The target is the nucleoid-associated protein Lsr2 from Actinomycetes.

Target sequence: MAQKVQVFLVDDLDGGEAEETVTFGLDGSVYEIDLSAGNAAKLREALTPFVEAARKAPAKASRGTGRRGSSRNAPSRERSAEIRAWAKAAGKPVNERGRIPAAIVAEYEAVKG

Starting antibody Fv, numbered sequentially along each chain: VH: EVKLLESGPGLVAPSESLSITCTISGFPITKLAVSWIRQPPGKGLEWLGVIYLKGFAVFNSLFKSRLSITRDNSKSQVFLEMDSLQTDDTAMYYCAKATGDPGLDYWGQGTSVTVSS VL: EIVMTQSPKFMSTSIGDRVNITCKATQNVKKFLTWYQQKPGQSPQALIFLASKRFTGVPARFTGSGSGTDFTLTINNVKSEDLADYFCLQHASLEETFGSGTKLEIK

All structures and binding changes described here are predictions of a computational model, not experimental observations.

The first step changes heavy-chain alanine 33 to valine and heavy-chain leucine 53 to isoleucine. With these edits, the predicted association with the target seems to deteriorate relative to the parent, meaning the best design so far. In the parent, heavy-chain Ala33 rests against Asp14 in a target loop. Heavy-chain Leu53, in CDR-H2, lies against the target's Leu13 and Asp14 and shares a main-chain hydrogen bond with Leu13. Valine may be too bulky for the alanine's place, but the variant has no reliable pose in which to check this. The starting design remains the parent.

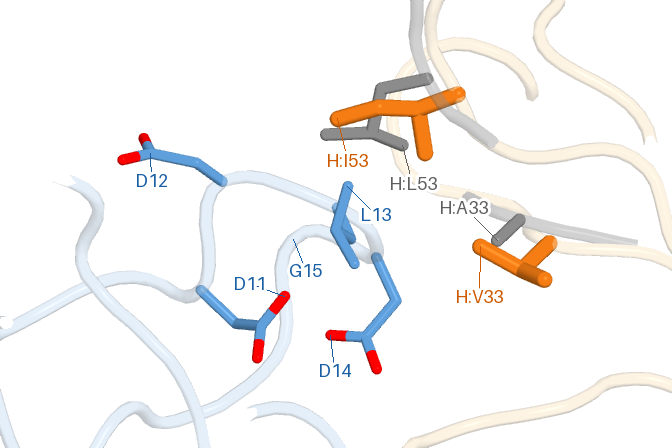
Heavy-chain leucine 53 to isoleucine and alanine 33 to valine beside target Asp11 to Gly15, with old side chains gray, new ones orange and target residues blue. Only one of the repeated predictions is pictured each time, with dashes for its possible hydrogen bonds; the text follows the consensus of the predictions, so the two can differ.

The next step changes heavy-chain tyrosine 52 to glutamate, heavy-chain threonine 99 to leucine and light-chain leucine 94 to tyrosine. It seems that this set is strongly unfavorable to predicted binding, and it is dropped. The original residues touch the target's Leu13, Asp14 and Lys42, respectively. Glutamate puts a negative charge where an aromatic ring met a leucine, close to a run of target aspartates. That is a plausible mismatch, although the model cannot place the variant with confidence and any of the edits could contribute.

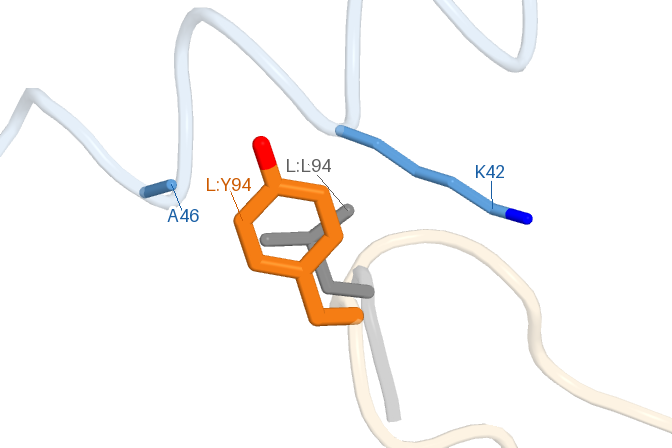
Light-chain leucine 94 to tyrosine, with target Lys42 and Ala46.

Light-chain phenylalanine 32 to tryptophan comes with light-chain serine 93 to glutamate. Basically, the pair pushes predicted binding downward and is not kept. Tryptophan covers the same helical patch as phenylalanine, the target's Ala37, Gly38 and Ala41. Light-chain Ser93 grazes target Lys42 and Glu45, whereas the glutamate only grazes Lys42 and forms no salt bridge. Meanwhile, heavy-chain Asp101 loses its contact with target Ser36 and its hydrogen bonds to the backbone of Ala37 and Gly38. The larger ring may disturb the fit at the start of this helix.

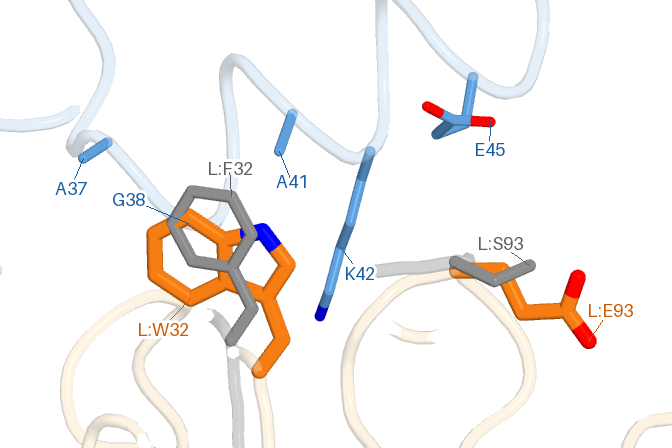
Light-chain phenylalanine 32 to tryptophan and serine 93 to glutamate, with target Ala37, Gly38, Ala41, Lys42 and Glu45.

With heavy-chain aspartate 105 to glutamate and light-chain lysine 30 to arginine, the modelled association seems to hold. Both edits preserve charge, and neither original residue has a lasting contact with the target. The new glutamate has none either, while the arginine just brushes target Ala41. Heavy-chain Asp101 gives up its hydrogen bond to target Gly38 at no evident cost. The parent is unchanged.

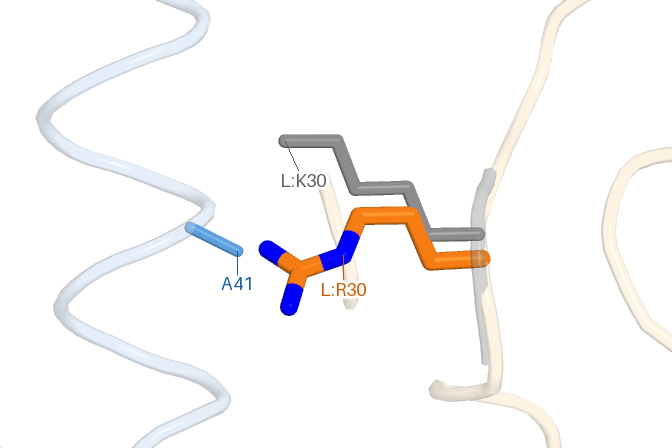
Light-chain lysine 30 to arginine, with target Ala41.

Heavy-chain leucine 32 to histidine is then paired with heavy-chain leucine 53 to histidine. In the model, these edits seem unfavorable to binding, and they are set aside. Heavy-chain Leu32 only skims target Asp14, but Leu53 lies directly on the loop at Leu13 and Asp14. A flat, polar imidazole may follow that surface less well than an aliphatic side chain. The variant's pose is too uncertain to confirm this.

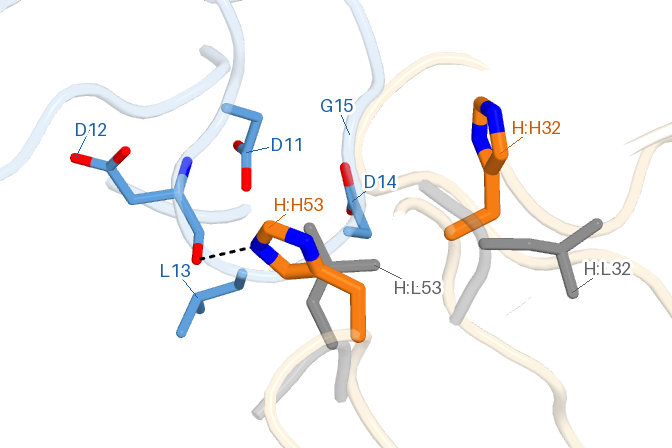
Heavy-chain leucines 53 and 32 to histidine, with target Asp11 to Gly15.

Another step makes three heavy-chain edits: leucine 32 to valine, leucine 53 to proline and threonine 99 to isoleucine. Together they push computed binding downward, so the parent stays. All three original residues lie by target Asp14, and again no dependable pose emerges. Proline lacks an amide hydrogen and restricts the main chain, so it could upset the backbone pairing of heavy-chain position 53 with target Leu13. Its share of the loss is unknown.

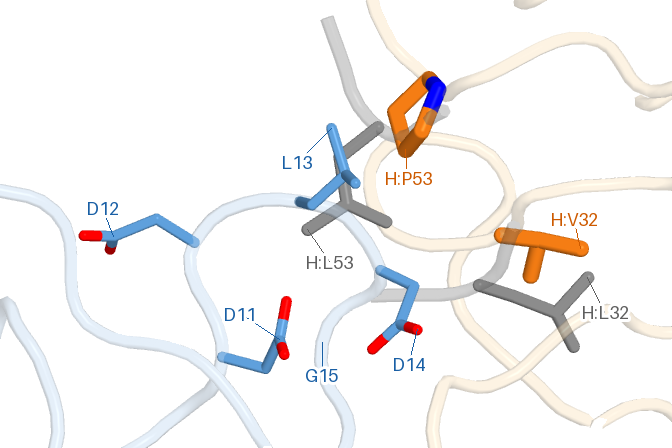
Heavy-chain leucine 53 to proline and leucine 32 to valine, with target Asp11 to Gly15.

With heavy-chain glycine 100 to leucine and light-chain serine 93 to glycine, the predicted association seems to deteriorate, and neither edit is retained. Heavy-chain Gly100, in CDR-H3, hydrogen-bonds through its backbone to target Asp14. The leucine loses that bond and leans on target Gly38 instead. Light-chain Gly93 keeps only a faint touch on target Lys42.

The changes spread further. Heavy-chain Asp101 loses its bonds to target Ala37 and Gly38, and light-chain Leu94 no longer rests on target Lys42. Heavy-chain Tyr52 and Thr99 gain contacts with target Asp14 and Gly16, respectively, and light-chain Lys30 forms a salt bridge with target Glu45, but these evidently do not compensate. A side chain at position 100 may keep CDR-H3 from seating closely.

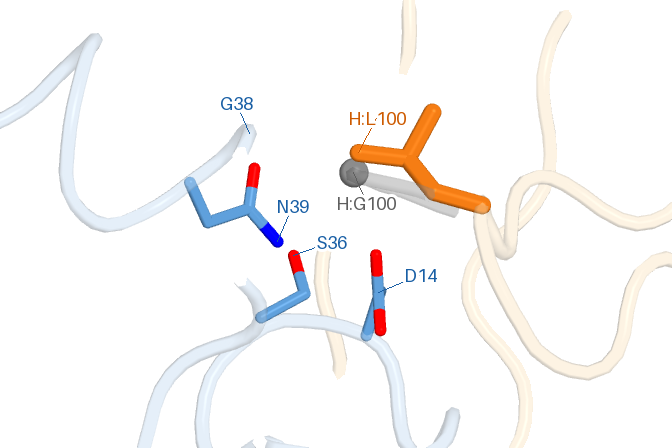
Heavy-chain glycine 100 to leucine, with target Asp14, Ser36, Gly38 and Asn39.

Heavy-chain leucine 53 to isoleucine returns, now with light-chain alanine 92 to leucine. It seems that this pair is favorable to predicted binding, and the variant becomes the parent. Heavy-chain Ile53 preserves the main-chain bond to target Leu13 and the packing on Leu13 and Asp14, and it also reaches Asp12. In CDR-L3, Ala92 only grazed the target helix, whereas Leu92 settles against Ala41 and Glu45. The backbones of light-chain His91 and Ser93 gain hydrogen bonds to target Lys42. Heavy-chain Asp101 loses its bond to target Gly38, and light-chain Glu96 keeps its salt bridge to Lys42 with less packing.

Both new side chains extend the contact surface, so the credit cannot be divided. Because Ile53 is accepted here, Val33 becomes the likelier cause of the loss in the first step.

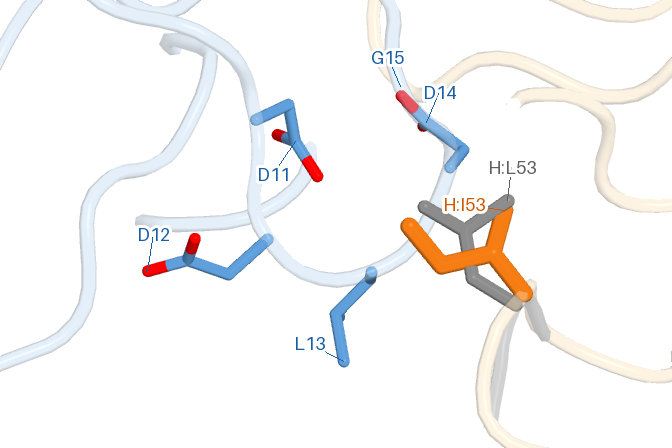
Heavy-chain leucine 53 to isoleucine, with target Asp11 to Gly15.

The following step changes heavy-chain aspartate 101 to asparagine, light-chain leucine 94 to glutamine and light-chain glutamate 96 to leucine. Basically, these edits move predicted binding neither way, and they are not adopted. Heavy-chain Asn101 loses the bond to target Ala37 and only skims Ser36. Light-chain Gln94 gives up the leucine's packing on target Lys42 and Ala46, and light-chain Leu96 cannot form the salt bridge to Lys42. The contacts do not explain the neutral result, but they warn against treating every polar interaction as essential.

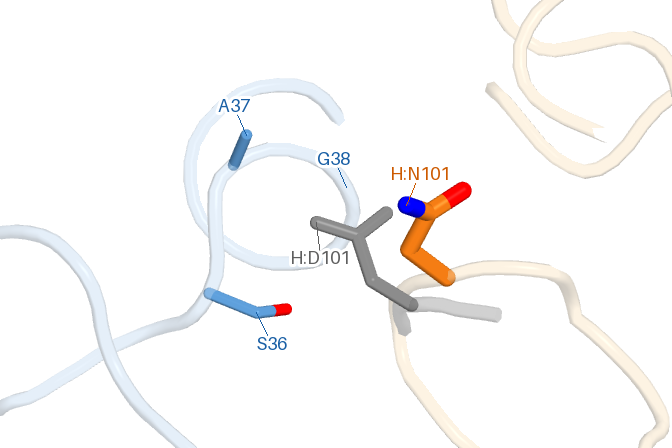
Heavy-chain aspartate 101 to asparagine, with target Ser36, Ala37 and Gly38.

With heavy-chain tyrosine 52 to asparagine and light-chain leucine 92 to lysine, the modelled association seems to deteriorate sharply, and the parent stands. Heavy-chain Asn52 still meets target Leu13, though with a much smaller and more polar surface. Light-chain Lys92 trades packing on target Ala41 and Glu45 for a salt bridge to Glu45. Target Lys42 loses its bonds to the light-chain His91 and Ser93 backbones and its contact with Leu94. Heavy-chain Asp101 regains its bond to target Gly38, and light-chain Glu96 its packing on Lys42. A salt bridge carries a desolvation cost, and this one apparently cannot offset the losses that accompany it.

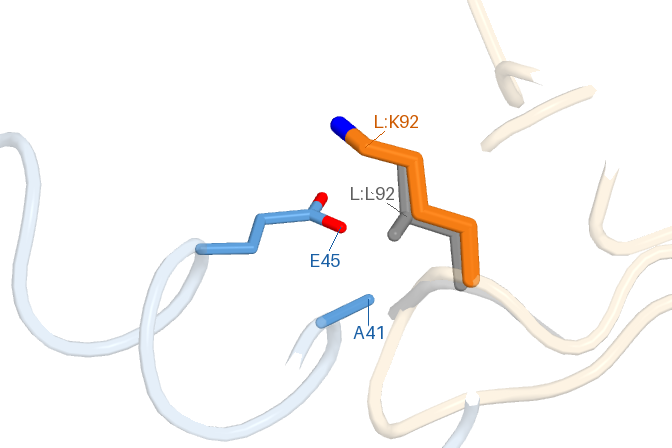
Light-chain leucine 92 to lysine, with target Ala41 and Glu45.

Next come heavy-chain isoleucine 53 to phenylalanine and light-chain phenylalanine 32 to leucine. The combination seems unfavorable to computed binding and is discarded. Heavy-chain Phe53 keeps the main-chain bond to target Leu13 but loses the packing along Asp12 to Asp14. Light-chain Leu32 retains only Gly38 from the target patch that the ring covered, and light-chain Leu94 loses its packing on target Lys42. Hydrogen bonds appear from heavy-chain Lys31 to target Gly15 and from heavy-chain Asp101 to target Gly38, without rescuing the result. Both edited sites remain hydrophobic, which suggests that shape matters too.

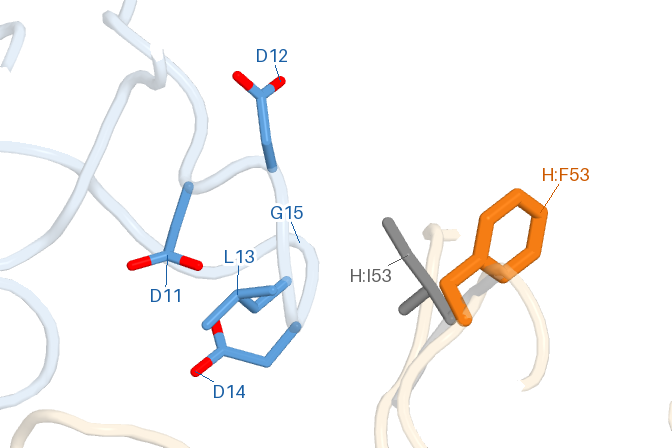
Heavy-chain isoleucine 53 to phenylalanine, with target Asp11 to Gly15.

Heavy-chain tyrosine 52 to methionine is combined with light-chain lysine 30 to threonine and light-chain leucine 92 to isoleucine. Basically, this set pushes predicted binding downward and is left behind. Heavy-chain Met52 still lies on target Leu13, and light-chain Ile92 on target Ala41 and Glu45. Light-chain Thr30 loses the lysine's slight contact with Glu45, and the light-chain Ser93 backbone loses its bond to target Lys42. These modest differences identify no single cause, although every variant lacking heavy-chain Tyr52 has fared worse.

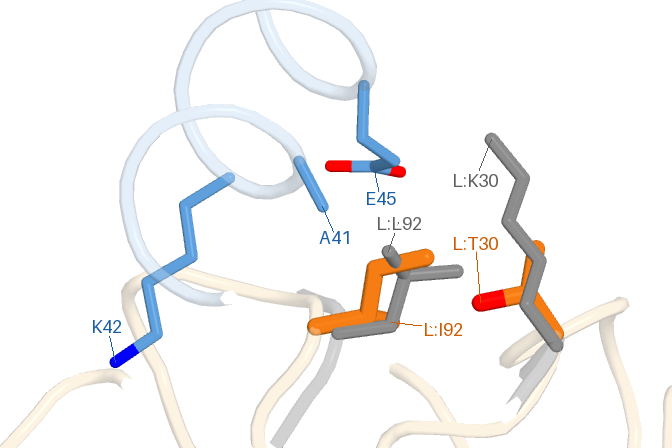
Light-chain leucine 92 to isoleucine and lysine 30 to threonine, with target Ala41, Lys42 and Glu45.

With heavy-chain threonine 99 to histidine, heavy-chain proline 102 to histidine and light-chain leucine 94 to glutamine, the predicted association seems to improve. All three edits pass into the new parent, although none makes a firm contact. Heavy-chain His99 brushes target Gly16 as well as the Asp14 that threonine grazed. Heavy-chain position 102 stays clear of the target, and light-chain Gln94 touches target Lys42 and Ala46 more lightly than leucine did.

Elsewhere, heavy-chain Ile53 extends to target Gly15 and heavy-chain Asp101 recovers its bond to target Gly38, while the light-chain His91 and Ser93 backbones release target Lys42. The benefit may be indirect, perhaps because replacing the proline lets CDR-H3 settle differently.

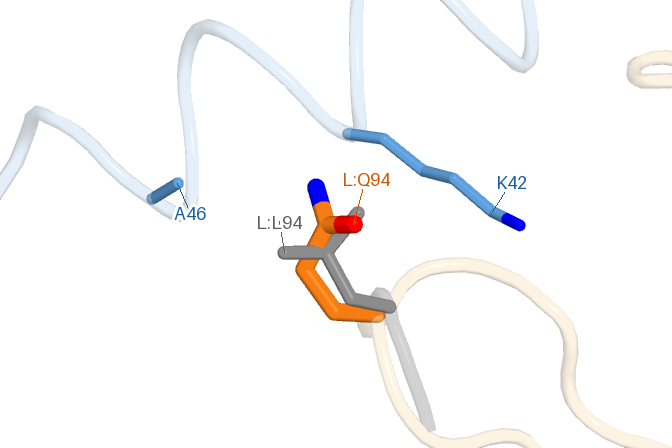
Light-chain leucine 94 to glutamine, with target Lys42 and Ala46 and the earlier binder laid onto the variant's pose.

Heavy-chain glycine 100 to threonine is tried with heavy-chain aspartate 101 to histidine. It seems that these edits are highly unfavorable to predicted binding, and the parent is kept. In the parent, these neighbors link the two parts of the target site: Gly100 bonds to Asp14 in the loop, and Asp101 to the backbone of Ala37 and Gly38. A carboxylate suits the free amide groups at the start of a helix, and histidine is a poor mimic of it. Threonine adds bulk where there was none. The variant has no trustworthy pose, so both explanations are inferences.

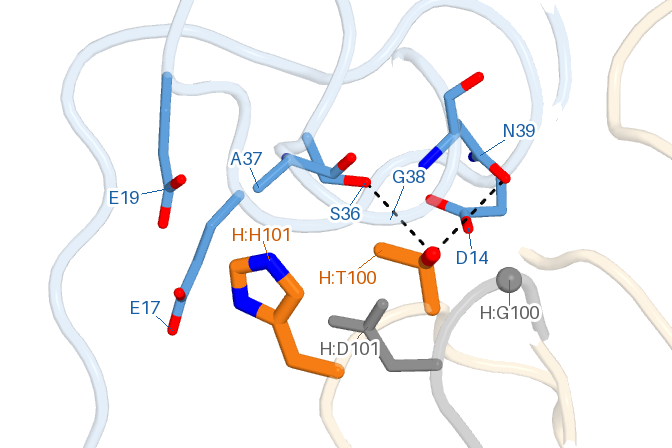
Heavy-chain glycine 100 to threonine and aspartate 101 to histidine, with target Asp14, Glu17, Glu19 and Ser36 to Asn39.

Heavy-chain glycine 100 to asparagine is paired with light-chain lysine 30 to arginine. Basically, the edits push computed binding steeply downward, and they are not carried forward. In this parent, heavy-chain Gly100 bonds to target Asp14, and light-chain Lys30 forms a salt bridge with target Glu45. The model finds no convincing pose for the variant. Arginine keeps the charge and was tolerated in an earlier parent, so suspicion falls on the asparagine. Hydrophobic and polar replacements for Gly100 have all accompanied losses, suggesting a need for glycine's small size or backbone freedom.

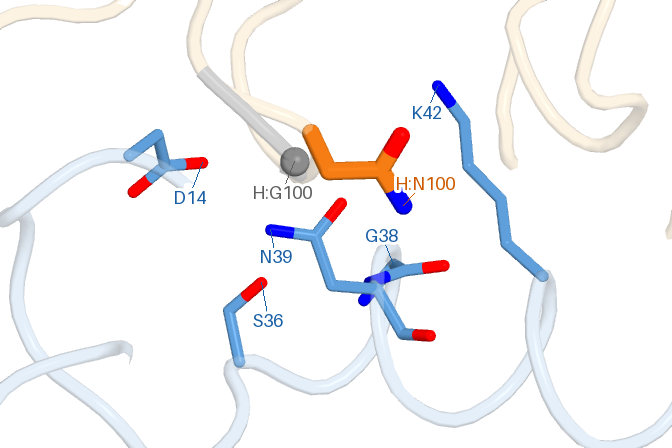
Heavy-chain glycine 100 to asparagine, with target Asp14, Ser36, Gly38, Asn39 and Lys42 and the variant laid onto the parent's pose.

The best design overall carries heavy-chain Ile53, His99 and His102 and light-chain Leu92 and Gln94. It is predicted to bind far better than the starting design, with moderate confidence in the modelled interface.

Best design: VH: EVKLLESGPGLVAPSESLSITCTISGFPITKLAVSWIRQPPGKGLEWLGVIYIKGFAVFNSLFKSRLSITRDNSKSQVFLEMDSLQTDDTAMYYCAKAHGDHGLDYWGQGTSVTVSS VL: EIVMTQSPKFMSTSIGDRVNITCKATQNVKKFLTWYQQKPGQSPQALIFLASKRFTGVPARFTGSGSGTDFTLTINNVKSEDLADYFCLQHLSQEETFGSGTKLEIK

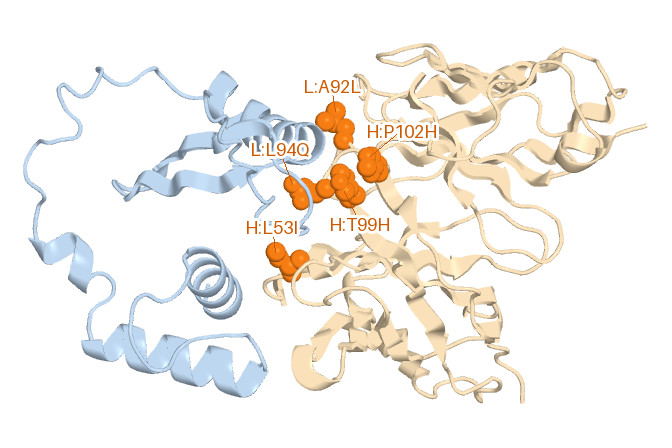
The whole final complex, with the target pale blue, the binder pale orange and side chains that differ from the start as orange spheres.

The predictions favor a binder that holds both the target's Asp12 to Gly15 loop and its helix from Ala37 to Glu45. On the loop, they favor small heavy-chain Ala33 against Asp14, aromatic Tyr52 against Leu13, and a branched aliphatic residue such as Ile53 that packs along the loop while pairing with its backbone. Between loop and helix, heavy-chain position 100 is best left as glycine. Heavy-chain Asp101 suits the start of the helix, although asparagine is tolerated in one combination.

On the helix, the predictions favor light-chain Phe32 over Ala37, Gly38 and Ala41, and light-chain Leu92 against Ala41 and Glu45. Light-chain Lys30 and Glu96 complement the charges of target Glu45 and Lys42, though the Glu96 salt bridge appears dispensable in one variant. Since the edits always come in groups, each preference is provisional. The changes to avoid appear to be a side chain at heavy-chain 100, loss of the ring at heavy-chain 52, a ring at heavy-chain 53, a larger or smaller residue at light-chain 32, and a charge in place of packing at light-chain 92.